Designing a minibinder against flagellar protein FlgP

The starting design is a helical minibinder of 68 residues that lays its first helix along a helical face of its target, FlgP from Alteromonadales. Its third helix, the following loop and its fourth helix cover neighbouring surface.

Target sequence: MEPQDYPVLSAIGYAPIKAQRGATDSTKMLMAIKASKLDAYRELTEQVYGQKVDGSQTLSNFILSDERLSSSVQGVIRGARVIKSYPVGDDLYATELELDFKRVYDIYLSTARPKRVKDVHYY

Starting binder: EDIDELFDAYVKILIKMLKIIEERGGNVDRDFLRSKLDEEVRSNPKFQRFQRNTFYTKEDIVKLLLRR

Backbone model:
Amino acid sequence: MEPQDYPVLSAIGYAPIKAQRGATDSTKMLMAIKASKLDAYRELTEQVYGQKVDGSQTLSNFILSDERLSSSVQGVIRGARVIKSYPVGDDLYATELELDFKRVYDIYLSTARPKRVKDVHYY
Amino acid sequence: EDIDELFDAYVKILIKMLKIIEERGGNVDRDFLRSKLDEEVRSNPKFQRFQRNTFYTKEDIVKLLLRR
């Protein structure tokens, strides 16, 4: 995963509206908005962990033994840009997130791969 | 409810399950993964709240892990 262009990952999270807890429709909608964002984080995490970063090895291979890497990647995912937030049909709410994988890859380079002078200076 | 705490709980469960799979060299089946996941979720009330807010099920996780 050292192409000249890094993928821009896109994730959509969903939550039901009517099934949320709350006394009013407004409260249920607020809960659904939050739940859809949480679901979008989940989807984005699964995409990020599956990205190949070293030959055929995915990021998840390195996450398992490196708590600093996993914590930093989690922070980047929480900072993903919200593109859209909207109801879908009668009963779903959706949140779309966008994340430039370069932000994750830079953490991988600085955390999981031991730095060499040449690697640190390449960009 | 702080979604950051719920998200953190999800990530911890995911990582634990991935470690279990790695320890077995990928030699896992649906029943084994479900049993281990049930155990991890039972002791993690924050992840139980994650599931309630997102309606994400243990079966969804098992399917994800089997397809890795």

On the binder's first helix, F7 sits among target Y41, Q74, I77 and R78, while Y10 hydrogen-bonds to target E46. In the binder's loop, F55 rests on target P16 and A19, and Y56 also bonds to target E46.

Every structure here, and every rise, fall or lack of change in affinity, is computed rather than measured. Each trial mutates the incumbent, the best binder so far.

What do F7L and F50Y do, given that F7 nestles beside target Y41 and I77, and F50 touches target L38 and R42? Predicted affinity is far lower. The leucine loses target Q74 and I77, and the tyrosine loses target R42. Leucine may underfill the site, though either mutation could be responsible.

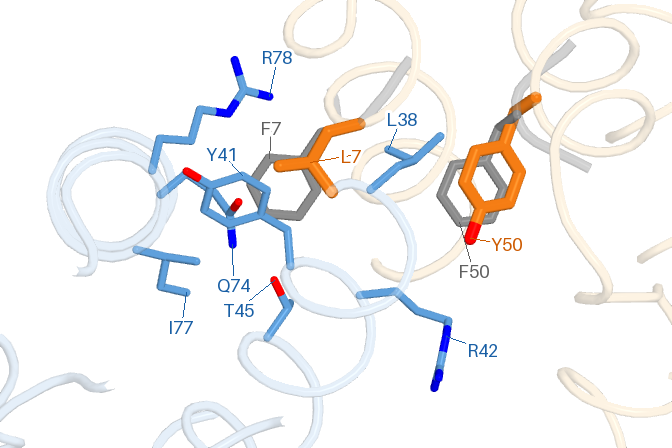
F7L and F50Y near target L38, Y41, R42 and R78, with old side chains gray, new ones orange and target residues blue. Throughout, dashed lines are the polar contacts of just the one model drawn; only those that persist from model to model count as bonds in the text.

How do N53Y and L64F fare, when N53 only grazes the target around M31 and binder L64 touches target E46? Predicted affinity is higher, and both mutations enter the incumbent. Binder Y53 lies against target M31 and makes a backbone hydrogen bond with target Q20, while F64 keeps the leucine's contact. The tyrosine plausibly covers underused nonpolar surface, but its share is not isolated.

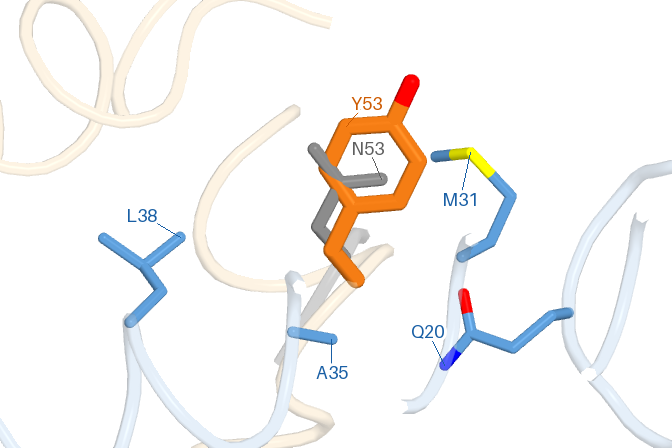
N53Y beside target Q20, M31, A35 and L38.

What follows from L6A, which shortens a side chain on target L38, and D60S, at a position with no lasting contact? The pair lowers predicted affinity. Alanine still reaches target L38, but binder T54 no longer does. Thinner coverage of that leucine is a possible cause.

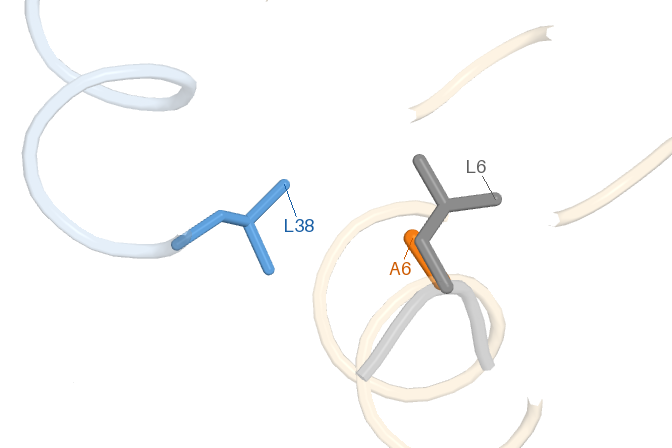
L6A next to target L38.

Binder L14 leans on target Y49, and F55 on target P16 and A19, so what happens with L14R and F55Y? Predicted affinity comes out lower. The arginine leaves target Y49 for a salt bridge with target E46, which loses its hydrogen bond to binder Y56. The new tyrosine retains only target P16. The salt bridge apparently cannot repay these losses.

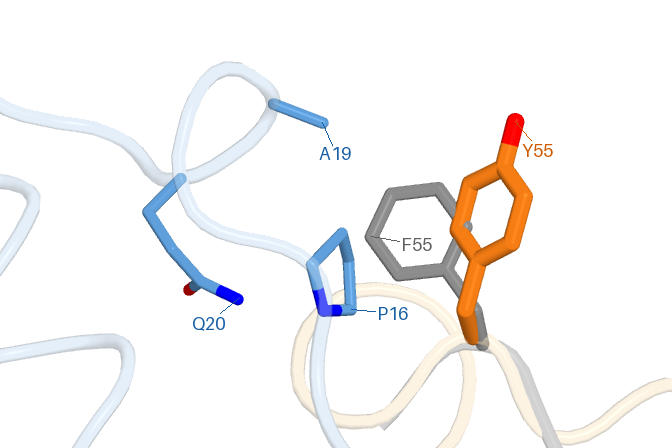
F55Y with target P16, A19 and Q20.

What if F7G and Y10H replace the rings lying on target Y41 and bonding to target E46, respectively? Predicted affinity is far lower, and the binder cannot be placed reliably. Glycine removes a large side chain and tends to weaken helices, while histidine has less reach than tyrosine, so both may contribute.

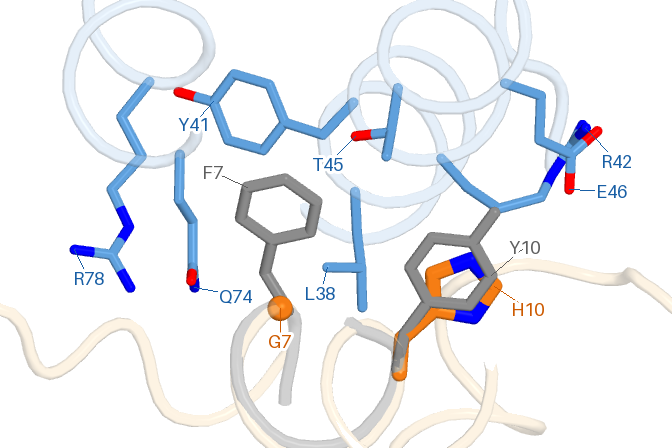
F7G and Y10H, laid onto the earlier design's pose, near target Y41, R42, E46 and R78.

How does the design respond to Y10E, facing target E46, together with F55P, facing target P16 and A19? Its predicted affinity is far lower. No dependable pose emerges, but glutamate could repel target E46, and proline removes an aromatic surface from the loop.

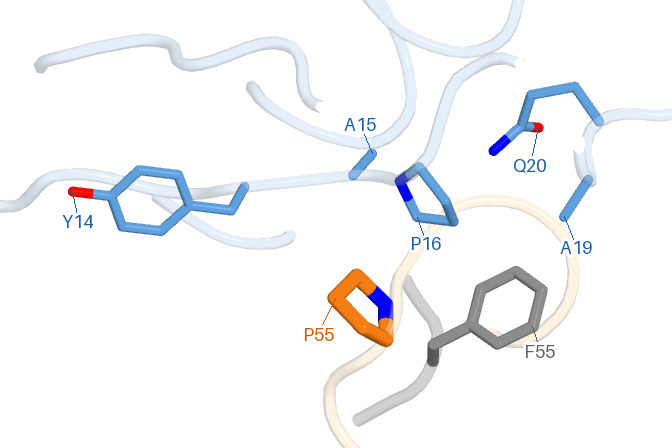
F55P near target Y14, P16 and A19.

What comes of D8Y, Y10S, F50D and R52Y, whose original residues meet target Q74, E46, L38 and R21, respectively? The result is far lower predicted affinity. The binder shifts, with Y8 on target Q74 and Y52 on target Y14, A15 and P16. Binder S10 has no stable partner and D50 only brushes target A35, suggesting that the new rings cannot replace those removed.

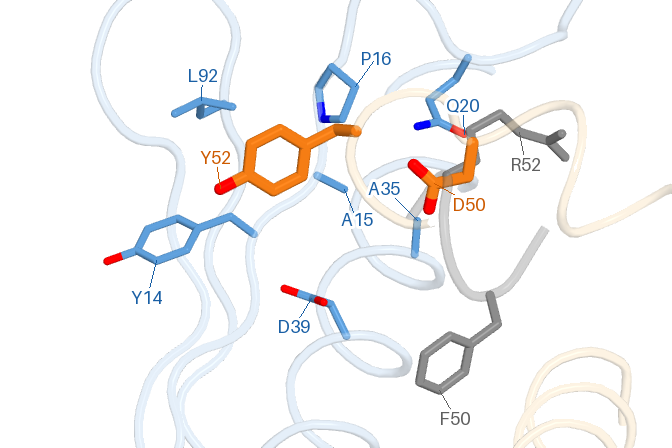
R52Y and F50D near target Y14, P16 and A35, with the old binder laid onto the new pose.

Binder R52 lies against target R21, while binder R42, D60 and I61 make no consistent contact, so what do R42A, R52A, D60S and I61M change? They give higher predicted affinity, and all are carried forward. None of the new side chains steadily touches the target. Relief of repulsion between binder R52 and target R21 is a reasonable inference, although the other mutations may matter too.

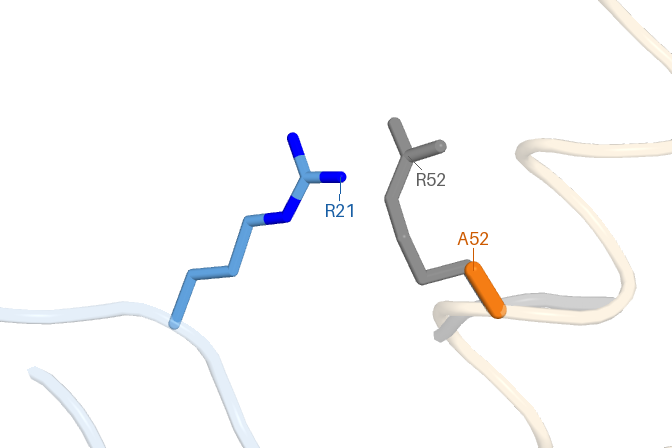
R52A opposite target R21.

What about D4E, V11K, L14M and E22Y, along the first helix where it touches target R78, Q74, Y49 and L64, respectively? Predicted affinity is lower. Each position keeps its partner, E4 now through a salt bridge, and M14 also reaches target E46. However, binder F7 loses target I77 and binder D8 loses its bond to target Q74, which may outweigh the gains.

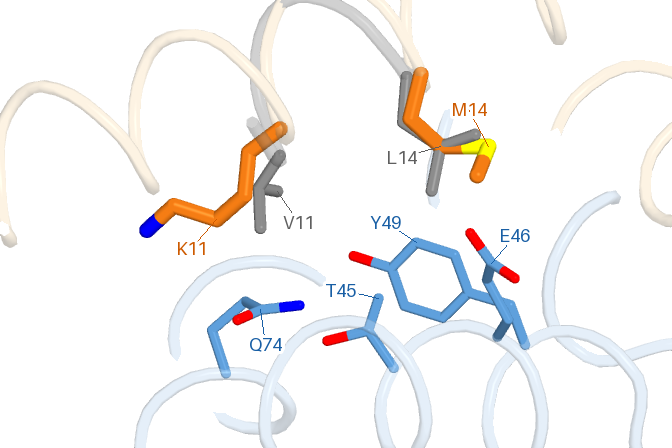
L14M and V11K near target E46, Y49 and Q74.

Binder I3 skims the target around L38, and L14 contacts target Y49, so how do I3V and L14R perform? They leave predicted affinity far lower. Valine settles against target L38 and Y41, while arginine scarcely reaches target E46 or Y49. Lost nonpolar contact at position 14 may contribute, but the contacts do not explain so large a drop.

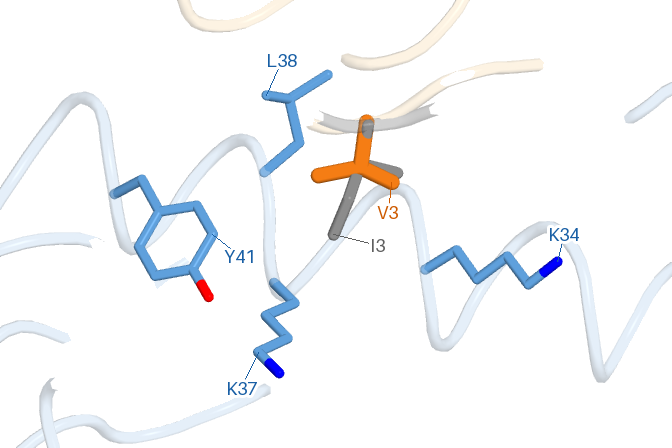
I3V beside target K34, K37, L38 and Y41.

What happens when Y10F removes the hydroxyl that bonds to target E46, and E22M replaces a residue on target L64? Lower predicted affinity follows. The ring stays on target R42 and T45, and methionine stays on target L64, but the hydrogen bond is gone. The hydroxyl probably matters, though other first-helix contacts also disappear.

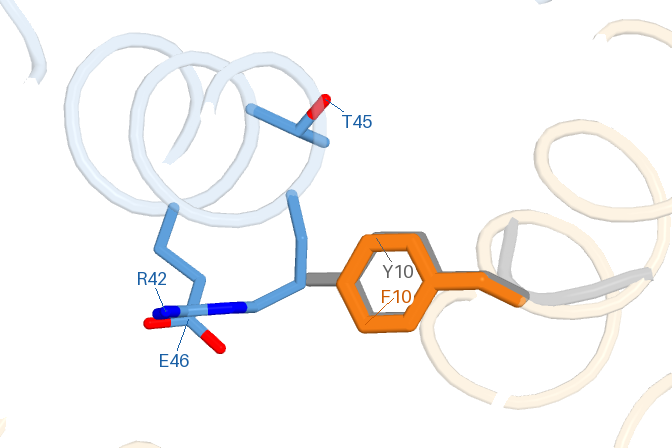
Y10F with target R42, T45 and E46.

Where do Y10K, L18W, F55L and F64W lead, given that binder Y10 and F64 meet target E46, L18 meets target Y49 and L64, and F55 meets target P16? Predicted affinity is far lower, with no trustworthy placement of the binder. Lost rings at positions 10 and 55 or crowding by the tryptophans could be responsible.

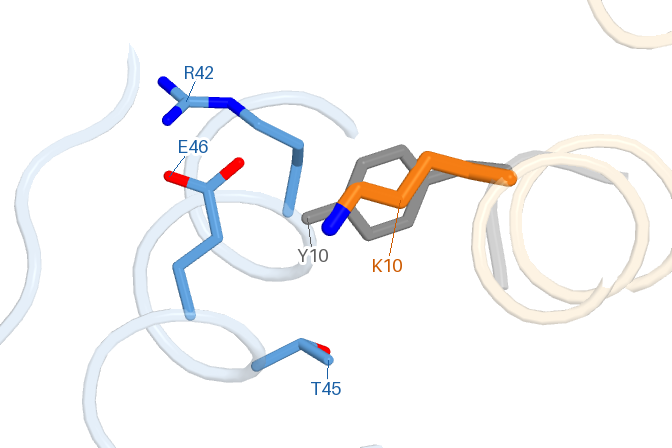
Y10K near target R42, T45 and E46.

Binder Y53 covers target M31, A35 and L38, and F55 covers target P16 and A19, so what is the effect of Y53R and F55D? The variant has far lower predicted affinity. Arginine forms a salt bridge with target D39, aspartate finds no steady partner, and binder T54 loses target L38 and D39. Charged side chains seem poorly suited to these nonpolar patches.

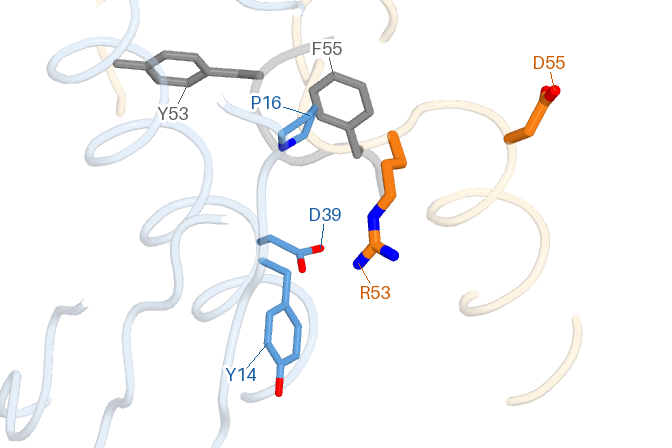
Y53R and F55D near target Y14, P16 and D39, with the old binder laid onto the new pose.

What if F55P, over target P16 and A19, is paired with R68D, where the binder's end grazes target S60 and N61? Predicted affinity is lower than the incumbent's. Proline keeps only target P16, and aspartate makes no lasting contact. Binder Y56 loses target R42 and its bond to target E46, so proline may be reshaping the loop.

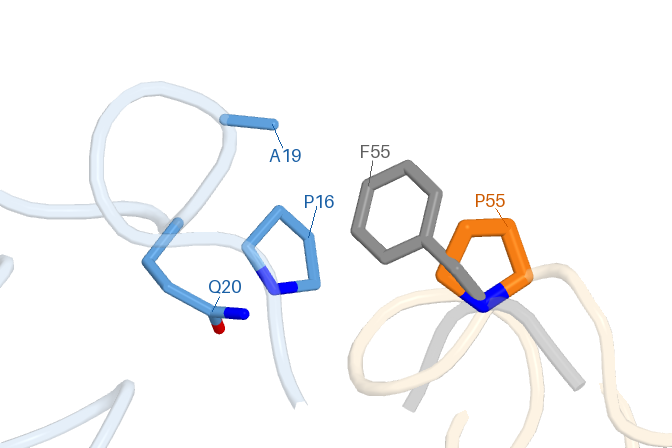
F55P beside target P16, A19 and Q20.

How do I15K and Y53H compare with the incumbent, in which I15 touches target I63 and Y53 covers target M31, A35 and L38? Predicted affinity is about the same, and the incumbent stays. Lysine keeps target I63, adding a salt bridge to target E67 and a hydrogen bond to target S70. Histidine keeps target M31 and adds a bond to target Q20, but gives up target A35 and L38. Polar gains may balance lost packing.

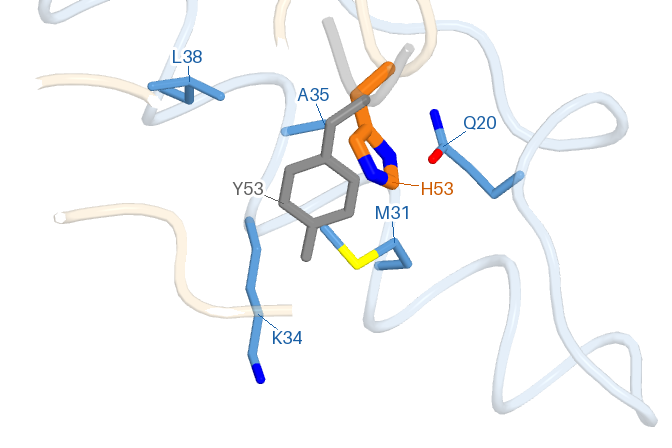
Y53H among target Q20, M31, A35 and L38.

What do I3R and K19L bring, with I3 lightly touching target K34, K37, L38 and Y41, and K19 resting on target L64? Together they lower predicted affinity. Leucine keeps target L64, while arginine only brushes target L38. Positive charge near the target's lysines may unsettle the helix, consistent with binder F7 losing target I77 and binder L18 losing target Y49.

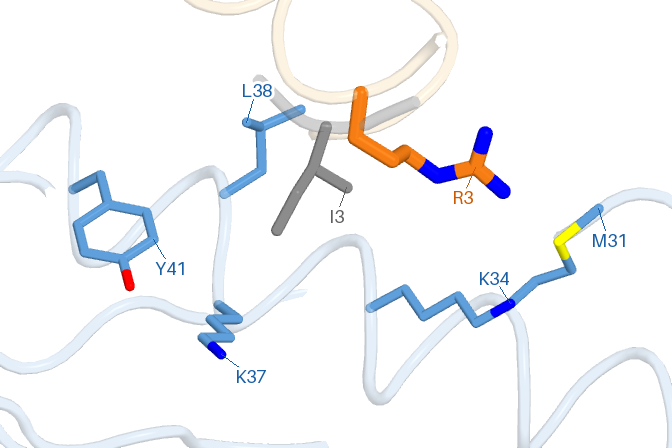
I3R near target K34, K37, L38 and Y41.

Binder L6 and F50 touch target L38, L18 touches target Y49, and Y56 bonds to target E46, so what results from L6Y, L18E, F50A and Y56F? Predicted affinity is far lower, and the pose is too uncertain to read. Added bulk, charge at a nonpolar contact, a missing ring and a missing hydroxyl are all possible causes.

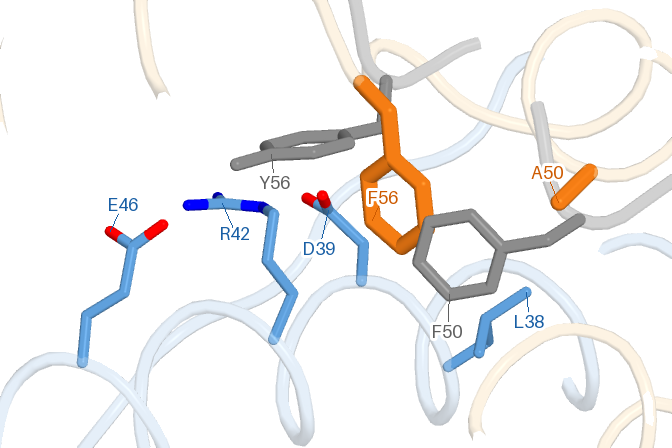
Y56F and F50A near target L38, D39, R42 and E46.

What is the effect of trimming side chains with I15V, F50L, F55A and Y56F, where the originals meet target I63, R42, P16 and E46, respectively? Predicted affinity is lower. Valine hardly reaches target I63, leucine keeps only target L38, and F56 stays on target R42 without bonding to target E46. Binder A55 gains a backbone hydrogen bond with target Y14, apparently too little to compensate.

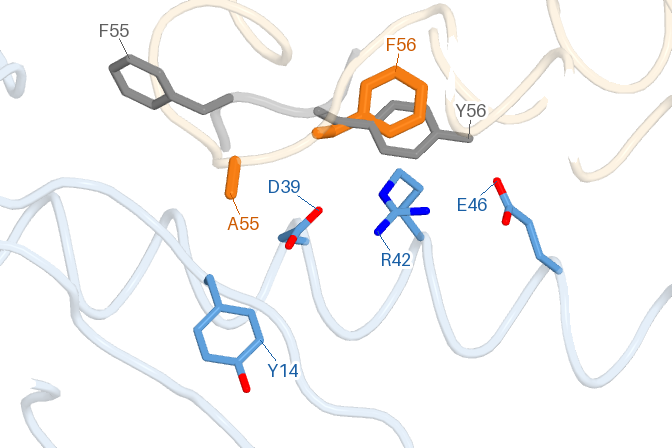
F55A and Y56F near target Y14, R42 and E46, with the old binder laid onto the new pose.

The best design overall comes from the eighth trial and carries R42A, R52A, N53Y, D60S, I61M and L64F. Its predicted affinity is far higher than that of the start, and its interface is modelled with confidence.

Final binder: EDIDELFDAYVKILIKMLKIIEERGGNVDRDFLRSKLDEEVASNPKFQRFQAYTFYTKESMVKFLLRR

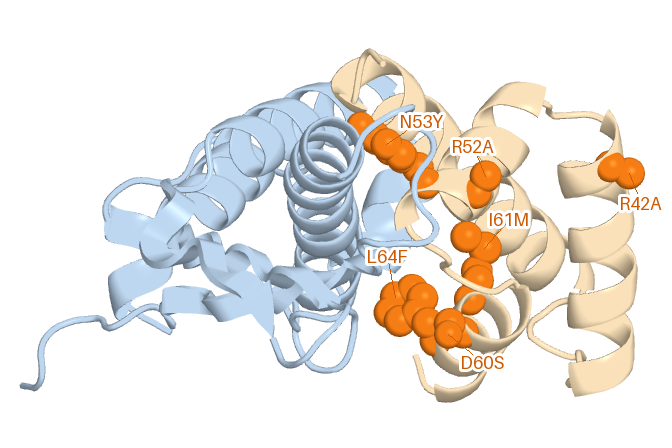
The final complex, with the target pale blue, the binder pale orange and side chains that differ from the start as orange spheres.

The predictions favor a first helix with phenylalanine at 7, between target Y41 and I77, and tyrosine at 10, with its ring on target R42 and its hydroxyl at target E46. Leucines at binder positions 6, 14 and 18 cover target L38, Y49 and L64. Further along, they favor binder F50 on target L38, an uncharged ring at 53 over target M31, F55 on target P16 and A19, and Y56 bonded to target E46. Position 15 appears to accept lysine as well as isoleucine. Because mutations always come in groups, these preferences are inferences.

The predictions argue against shrinking the aromatic anchors at 7, 10, 50 and 55, removing the hydroxyls that meet target E46, trading nonpolar contacts for salt bridges, and placing positive charge beside target R21 or the target's K34 and K37.